Q: The target is a bacterial phosphotyrosine protein phosphatase: MTNVLFVCSRNRWRSPTAERIYRGKAGLNVRSAGTSKVAVHPLTADDVAWSDVIILMEDKHKSRMTAAFPDGIRYKDIHVLGIPDDYRFMQPELVEELTQAIDAILFPQE

The starting minibinder is: SLSNLRKLLEALIHSPDPRRSPEYRQVMASLAGMGRKERRREGEILARMAKNAVSASRLSPERKERVYRQLEQFRRDVEALQ

Backbone model:
Amino acid sequence: MTNVLFVCSRNRWRSPTAERIYRGKAGLNVRSAGTSKVAVHPLTADDVAWSDVIILMEDKHKSRMTAAFPDGIRYKDIHVLGIPDDYRFMQPELVEELTQAIDAILFPQE
Amino acid sequence: SLSNLRKLLEALIHSPDPRRSPEYRQVMASLAGMGRKERRREGEILARMAKNAVSASRLSPERKERVYRQLEQFRRDVEALQ
């Protein structure tokens, strides 16, 4: 089992969409969180400790996470997708972009 | 579109001069046929998807860095279609 943490700012659209796509996928446990204190689920040290792979939507989310949990993210497998806050929850274009990017990370092909 | 993504990746990964390759030119032609807002959006999405695919690949860091520079040129080429 691989523990995957999806992170954006408010945990309303991008990271919950990723969580929904990968919920129930064989071999994965998934969570989502936000770097904002007013996020639906604000990112915690427990979330970081739980994770094997951290997938962030933007560089600013990585910067906030690193500043908040500098020791917790050491040696974590961290990826930044660069997907802007231009989408709503489960928007088809977001689903397509997230699926393409995250499959390449989690299920790489030779 | 995924067809344009495949062509862009083929050019960036496998062509010694991506901007002159048939695949790159086909992507640029497809974008040139779109309205200005659609072209900008599609170009941004293509660049992000290509970067993420290359970042997740097993290409060497040197090859990845070359592709990232070529993607910055791609963004400029799309902007020049305006």

A: Every structure and every effect on binding described here is a computed prediction, not a measurement.

Q: The first candidate is R41I. Arg41, on the binder's third helix, only grazes the target's Tyr87 and Gln91. What does isoleucine do?

A: Predicted binding is greatly reduced, and the model cannot place the binder reliably. Such light contacts don't explain so large a loss, though a long, positive side chain may suit this acidic surface. The starting design remains the parent sequence.

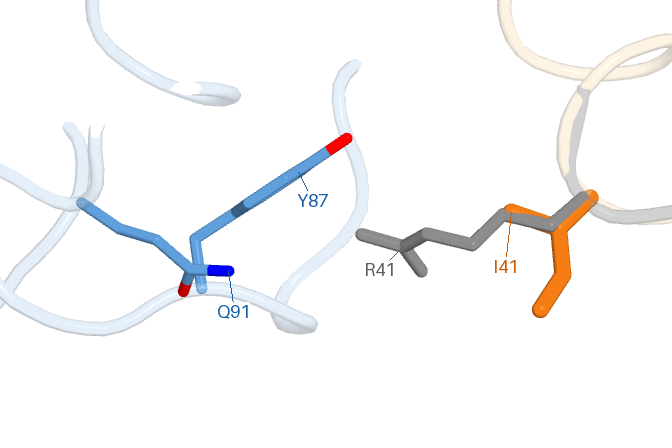
R41I laid onto the parent's pose by Tyr87 and Gln91, with the old side chain gray, the new one orange and target residues blue. In every panel, a dashed line is a polar contact in that particular model; the description keeps to bonds found in a majority of the models.

Q: What about I45R? Ile45, a turn along the same helix, brushes the target's Tyr87 and Glu97.

A: The modelled interaction gets stronger. Arg45 lies against the target's Glu93, hydrogen-bonds to its backbone and forms a salt bridge with Glu96, which the binder's Leu2 now also touches. Arginine probably supplies the reach and charge that isoleucine lacks among these glutamates. This becomes the parent sequence.

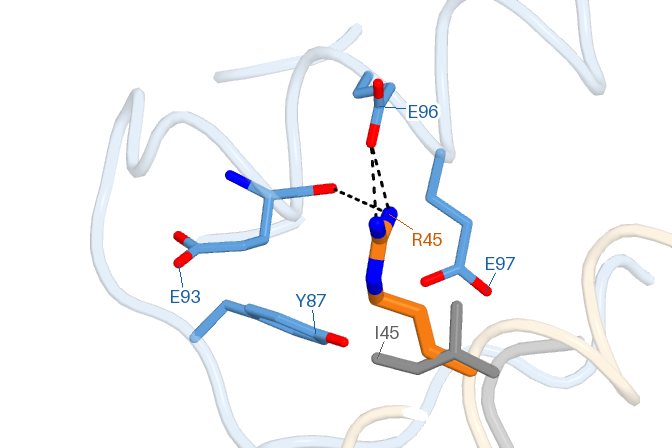
I45R with the target's Tyr87, Glu93, Glu96 and Glu97.

Q: In N52R, the outgoing asparagine, also on the third helix, hydrogen-bonds to the backbone of the target's Leu81 and touches Leu81 and Ala101. How does it fare?

A: It is expected to be a much stronger binder. Arg52 keeps the hydrogen bond, lies along the target's Glu97, Gln100 and Ala101, and forms a salt bridge with Glu97. Elsewhere, the binder's Arg41 settles against Asp86 and Tyr87, while its Leu5 and Ala56 ease away from Gln100 and Ala104. The gain likely comes from one side chain engaging both the target's loop and its helix. N52R joins I45R in the parent sequence.

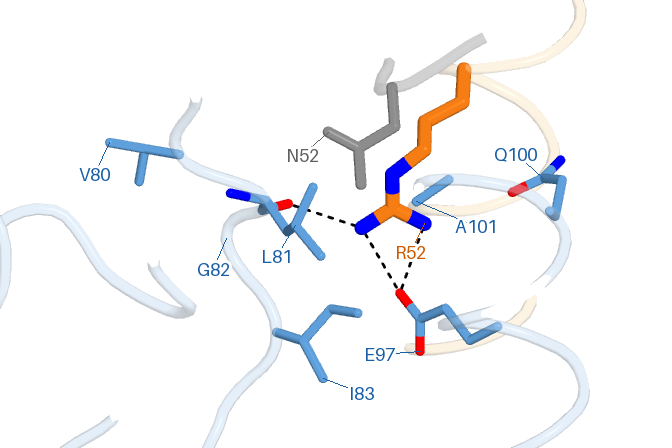
N52R with the target's Leu81, Glu97, Gln100 and Ala101.

Q: The binder's Arg41 now contacts the target's Asp86 and Tyr87, with a hydrogen bond to the Asp86 backbone. What happens with R41K?

A: Predicted binding is essentially unchanged. Lys41 keeps both interactions with Asp86 but leaves Tyr87, suggesting that either long, positive side chain serves here. The parent sequence retains arginine.

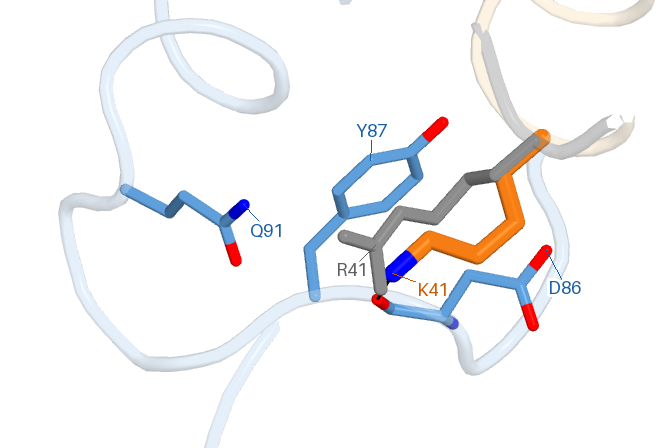
R41K with the target's Asp86, Tyr87 and Gln91.

Q: L5P is in the binder's first helix, where Leu5 only just reaches the target's Gln100. What is the result?

A: Predicted binding is improved. Pro5 rests against the target's Glu96. Proline is often tolerated near the start of a helix and may reposition this end of the binder, but the contacts give no clear explanation. The mutation is carried into the parent sequence.

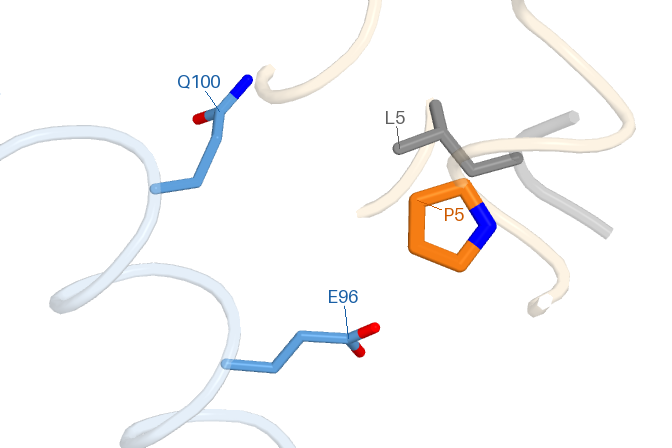
L5P with the target's Glu96 and Gln100.

Q: The binder's Arg45 touches the target's Tyr87, Glu93 and Glu97, hydrogen-bonds to the Glu93 backbone and pairs with Glu96. How does R45Y compare?

A: It is computed to be highly unfavorable. Tyr45 only leans on Glu93. The binder also loses Arg41's contact with Tyr87, Met49's hydrogen bond to Gln100, and a salt bridge from its loop residue Arg58 to the target's Glu110. A neutral ring cannot pair with glutamate, which may loosen the wider interface. The mutation is dropped.

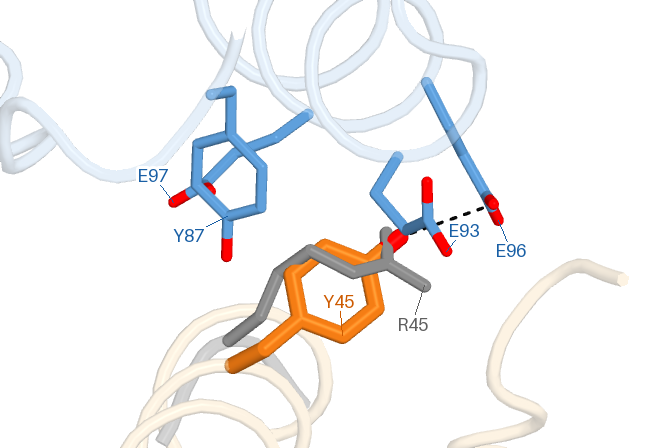
R45Y with the target's Tyr87, Glu93, Glu96 and Glu97.

Q: And R52H? The binder's Arg52 links the target's Leu81 backbone to Glu97, while touching Gln100 and Ala101.

A: This candidate is far less likely to bind, by the model. His52 reaches only Ala101. Shorter and mostly uncharged, histidine seems unable to replace either the hydrogen bond or the salt bridge, so Arg52 stays.

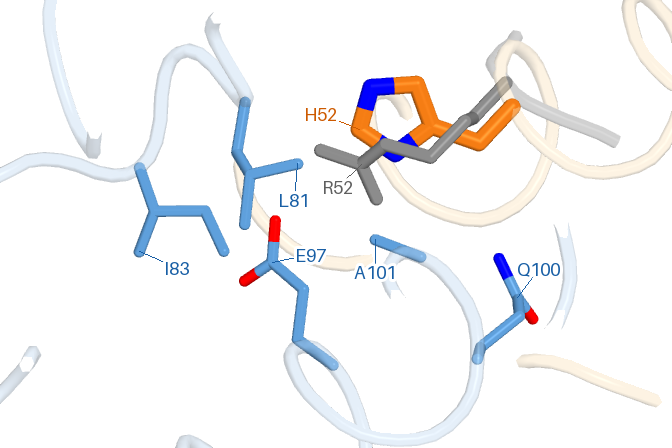
R52H with the target's Leu81, Glu97, Gln100 and Ala101.

Q: R45N puts asparagine where the binder's arginine engages the target's Glu93 and Glu96. What follows?

A: The modelled interaction gets much weaker, with no dependable binding arrangement. Asparagine can donate hydrogen bonds, but it is short and neutral, so polarity alone appears insufficient. The parent sequence stands.

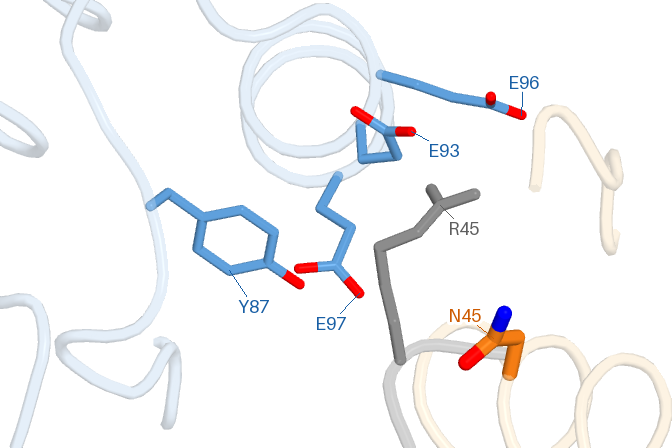
R45N with the target's Tyr87, Glu93, Glu96 and Glu97.

Q: How about R45W, replacing that same arginine, with its bond to the Glu93 backbone and its salt bridge to Glu96?

A: Predicted binding is sharply reduced. Trp45 still hydrogen-bonds to the backbone and covers the target's Glu93, Glu96 and Glu97, and the binder's Arg48 moves closer against Glu97. The salt bridge and the Tyr87 contact are gone, however, which suggests that bulk and a hydrogen bond cannot make up for charge. Tryptophan is not kept.

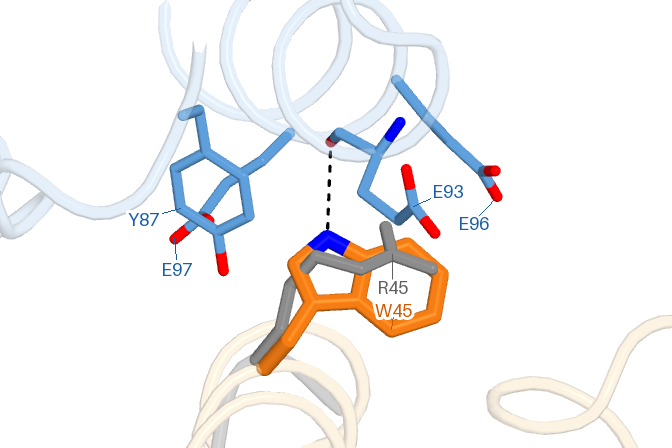
R45W with the target's Tyr87, Glu93, Glu96 and Glu97.

Q: R52W exchanges the binder arginine that spans the target's Leu81 backbone and Glu97. What does the model say?

A: It expects a much weaker binder. Trp52 preserves the backbone hydrogen bond and sits against the target's hydrophobic Leu81, Ala101 and Ile105, but leaves Glu97 and Gln100. Asparagine, histidine and tryptophan all lack the Glu97 salt bridge, making it the likely source of arginine's advantage. Arg52 remains.

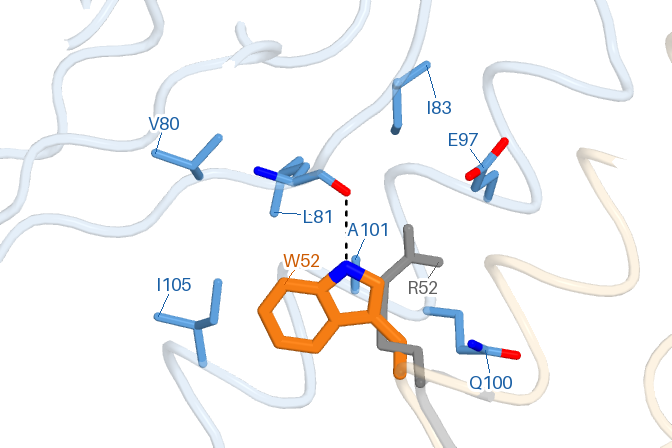
R52W with the target's Leu81, Glu97, Gln100, Ala101 and Ile105.

Q: Met49, on the binder's third helix, lies across the target's Glu96, Glu97 and Gln100, with a backbone hydrogen bond to Gln100. What does M49R bring?

A: The change is computed to be very unfavorable. Arg49 keeps the Gln100 interactions and forms a salt bridge with Glu96, and the binder's Arg41 hydrogen-bonds to the Asp86 backbone. Yet position 49 loses Glu97, Arg45 loses its bond to Glu93, and Arg58 parts from Glu110. Perhaps another arginine competes with Arg45 for Glu96 and fits less snugly than methionine. Met49 stays.

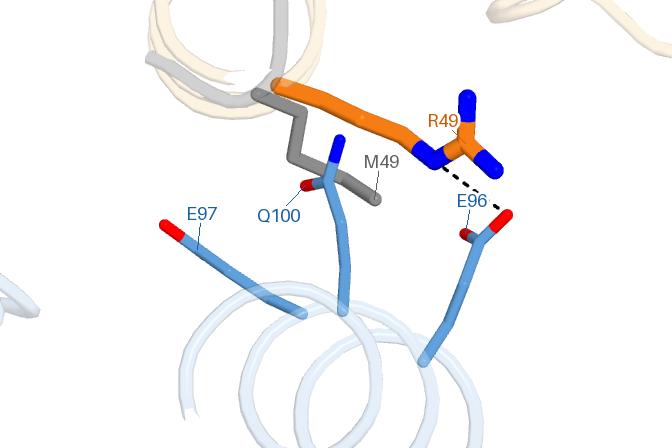
M49R with the target's Glu96, Glu97 and Gln100.

Q: Glu42, also on the binder's third helix, sits near the target's Glu93, both negatively charged. What is the effect of E42N?

A: The modelled interaction gets weaker. Asn42 has no lasting contact with the target, the binder's Arg45 loses its bonds to Glu93 and Glu96, and the Arg58 salt bridge disappears. Removing a repulsion might be expected to help, but Glu42 may hold nearby Arg45 in position. The parent sequence keeps it.

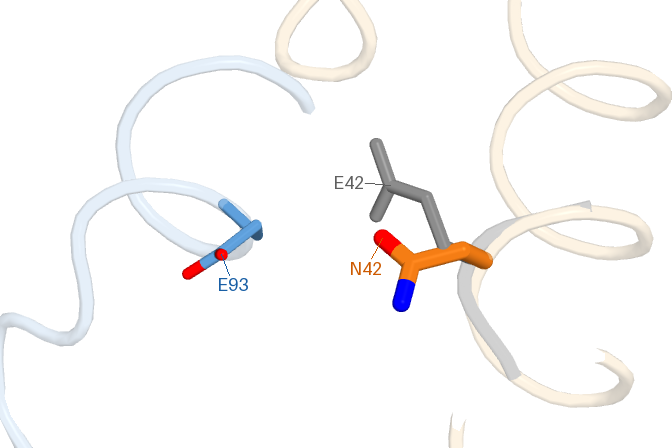
E42N with the target's Glu93.

Q: Arg48, on that binder helix too, rests on the target's Pro84, hydrogen-bonds to Tyr87 and forms a salt bridge with Glu97. How does R48M do?

A: It is much less likely to bind, by the model, which finds no convincing placement. Methionine offers a long, flexible chain without the charged, hydrogen-bonding tip, so that tip is probably essential. The mutation is set aside.

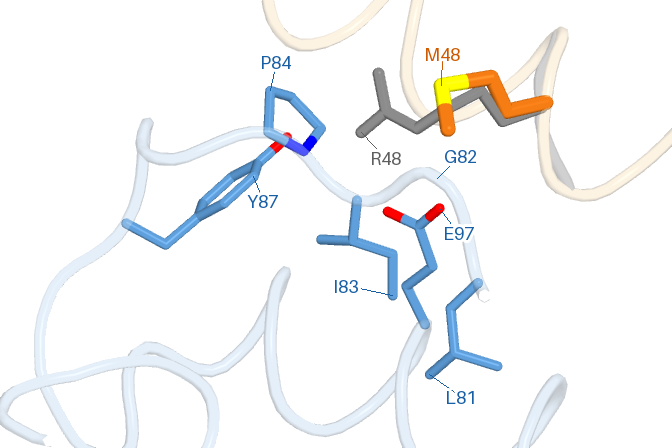
R48M laid onto the parent's pose, with the target's Pro84, Tyr87 and Glu97.

Q: With R45K, lysine replaces the binder arginine that contacts the target's Tyr87, Glu93, Glu96 and Glu97. What is predicted?

A: Predicted binding is greatly reduced. Lys45 keeps the Glu96 salt bridge and touches Glu93 and Glu97, but loses the backbone hydrogen bond and the Tyr87 contact. Tyr87 now hydrogen-bonds to the binder's Glu42 instead of Arg48. Taken with tryptophan, this suggests that the site needs charge and hydrogen bonding together, as arginine's broad guanidinium group provides. Arg45 is retained.

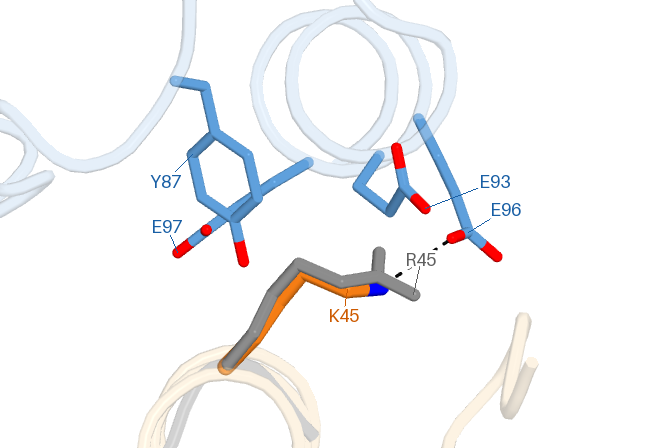
R45K with the target's Tyr87, Glu93, Glu96 and Glu97.

Q: The binder's Arg41 lies against the target's Asp86 and Tyr87. What comes of R41F?

A: This is expected to be a weaker binder. Phe41 touches only Asp86, the binder's Glu44 comes close to that same negative residue, and the bonds from Arg45 to Glu93 and Arg58 to Glu110 are lost. With lysine tolerated and isoleucine disfavored, positive charge seems to be what matters here. The parent sequence is unaltered.

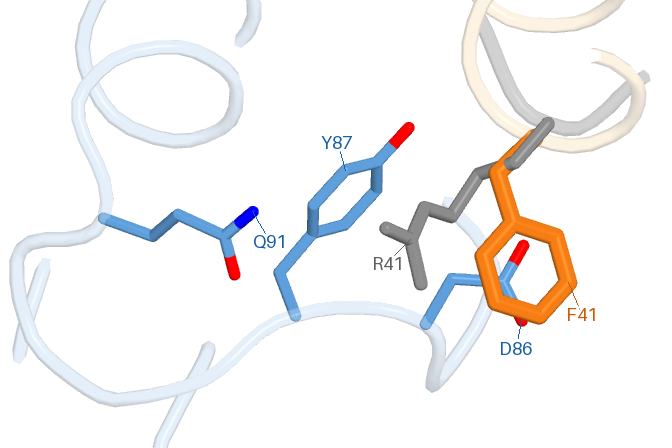
R41F with the target's Asp86, Tyr87 and Gln91.

Q: What about P5Y, where the binder's proline rests against the target's Glu96?

A: The modelled interaction stays about the same. Tyr5 touches both Glu96 and Gln100, and the binder's Ser3 gains a hydrogen bond to Glu96. Extra contact here apparently adds little, and proline's particular shape seems not to be required. Pro5 stays in the parent sequence.

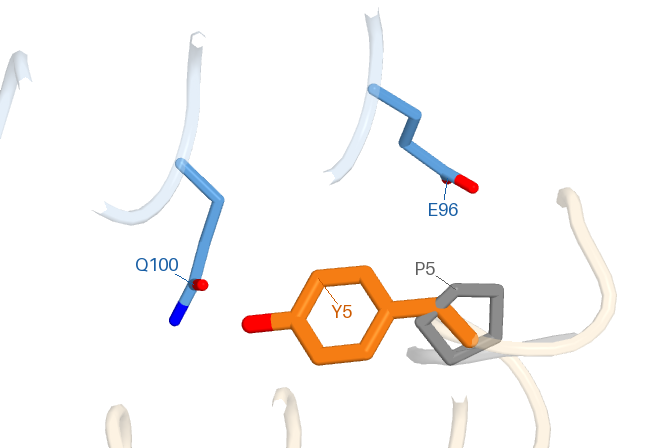
P5Y with the target's Glu96 and Gln100.

Q: R48Y replaces the binder arginine that connects the target's Pro84, Tyr87 and Glu97. How does it turn out?

A: It is computed to be strongly unfavorable, and the binder's position becomes uncertain. Tyrosine could in principle stack on proline and donate a hydrogen bond, but like methionine it cannot form the salt bridge, a plausible cause of both losses. Arg48 remains.

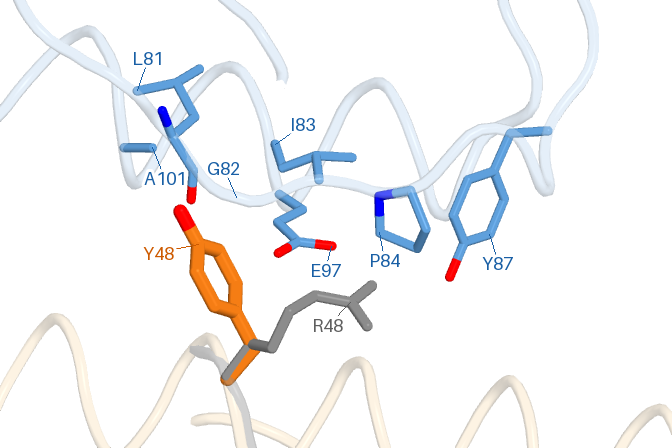
R48Y laid onto the parent's pose, with the target's Pro84, Tyr87 and Glu97.

Q: And R45V, in place of the binder arginine bonded to the target's Glu93 and Glu96?

A: The model expects a far weaker binder and settles on no trustworthy complex. Valine is short and nonpolar, presumably offering these glutamates nothing, and it is a poor helix former. It is not adopted.

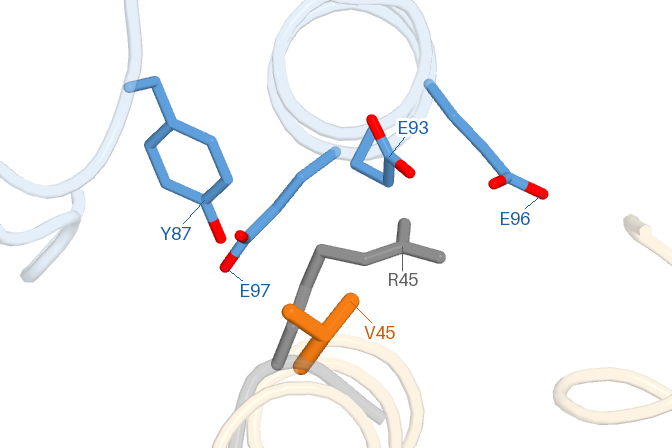
R45V with the target's Tyr87, Glu93, Glu96 and Glu97.

Q: M49A shortens the binder side chain lying over the target's Glu96, Glu97 and Gln100. What happens?

A: Predicted binding is heavily reduced. Ala49 keeps only the backbone hydrogen bond to Gln100. The binder's Arg45 loses Tyr87 and its bond to Glu93, and Arg58 lets go of Glu110. Together with M49R, this suggests that methionine's uncharged bulk fills the space and steadies its neighbors. It stays.

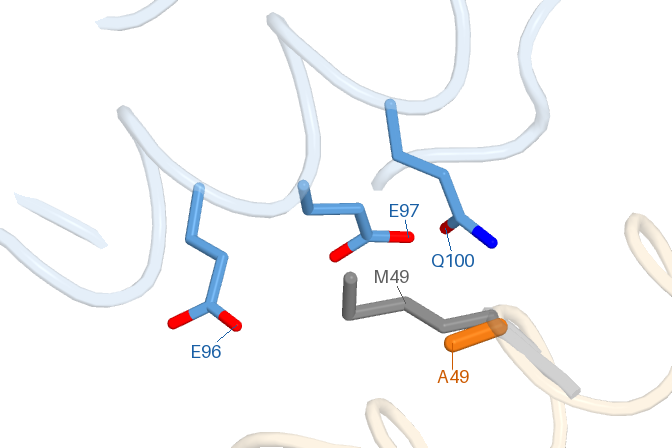
M49A with the target's Glu96, Glu97 and Gln100.

Q: Which design comes out best overall?

A: The one carrying L5P/I45R/N52R, which has a confidently modelled interface and is expected to be a much stronger binder than the starting design.

Its sequence is: SLSNPRKLLEALIHSPDPRRSPEYRQVMASLAGMGRKERRREGERLARMAKRAVSASRLSPERKERVYRQLEQFRRDVEALQ

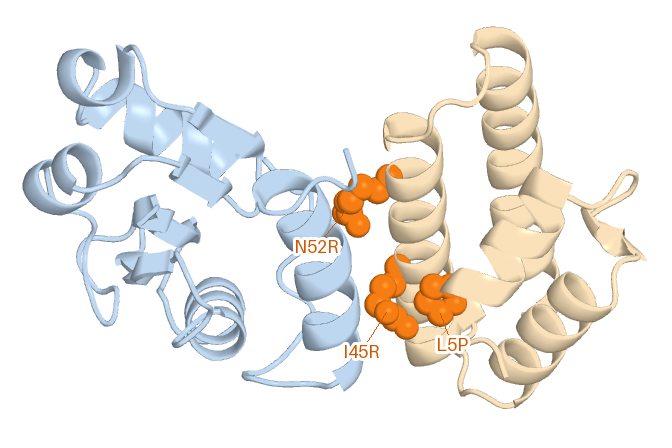
The final complex, with the target pale blue, the binder pale orange and the side chains that differ from the start as orange spheres.

Q: What does this target want from a binder?

A: The predictions favor a helix presenting arginines to the target's acidic helix and the loop beside it. The binder's Arg45 engages Glu96 and the Glu93 backbone, Arg48 joins Pro84, Tyr87 and Glu97, and Arg52 links Glu97 to the Leu81 backbone. Among them, position 49 favors methionine's long, uncharged side chain against Glu96, Glu97 and Gln100.

At the edges, binder position 41 takes arginine or lysine beside the target's Asp86, and position 5 takes proline or tyrosine against Glu96. The binder's Arg58 pairs with Glu110, though its own contribution is untested.

The predictions argue against neutral replacements for the central arginines, even large aromatic ones, and against lysine at 45 or hydrophobic residues at 41. Nor does making the binder more positive always help: arginine at 49 and asparagine in place of Glu42 both reduce predicted binding.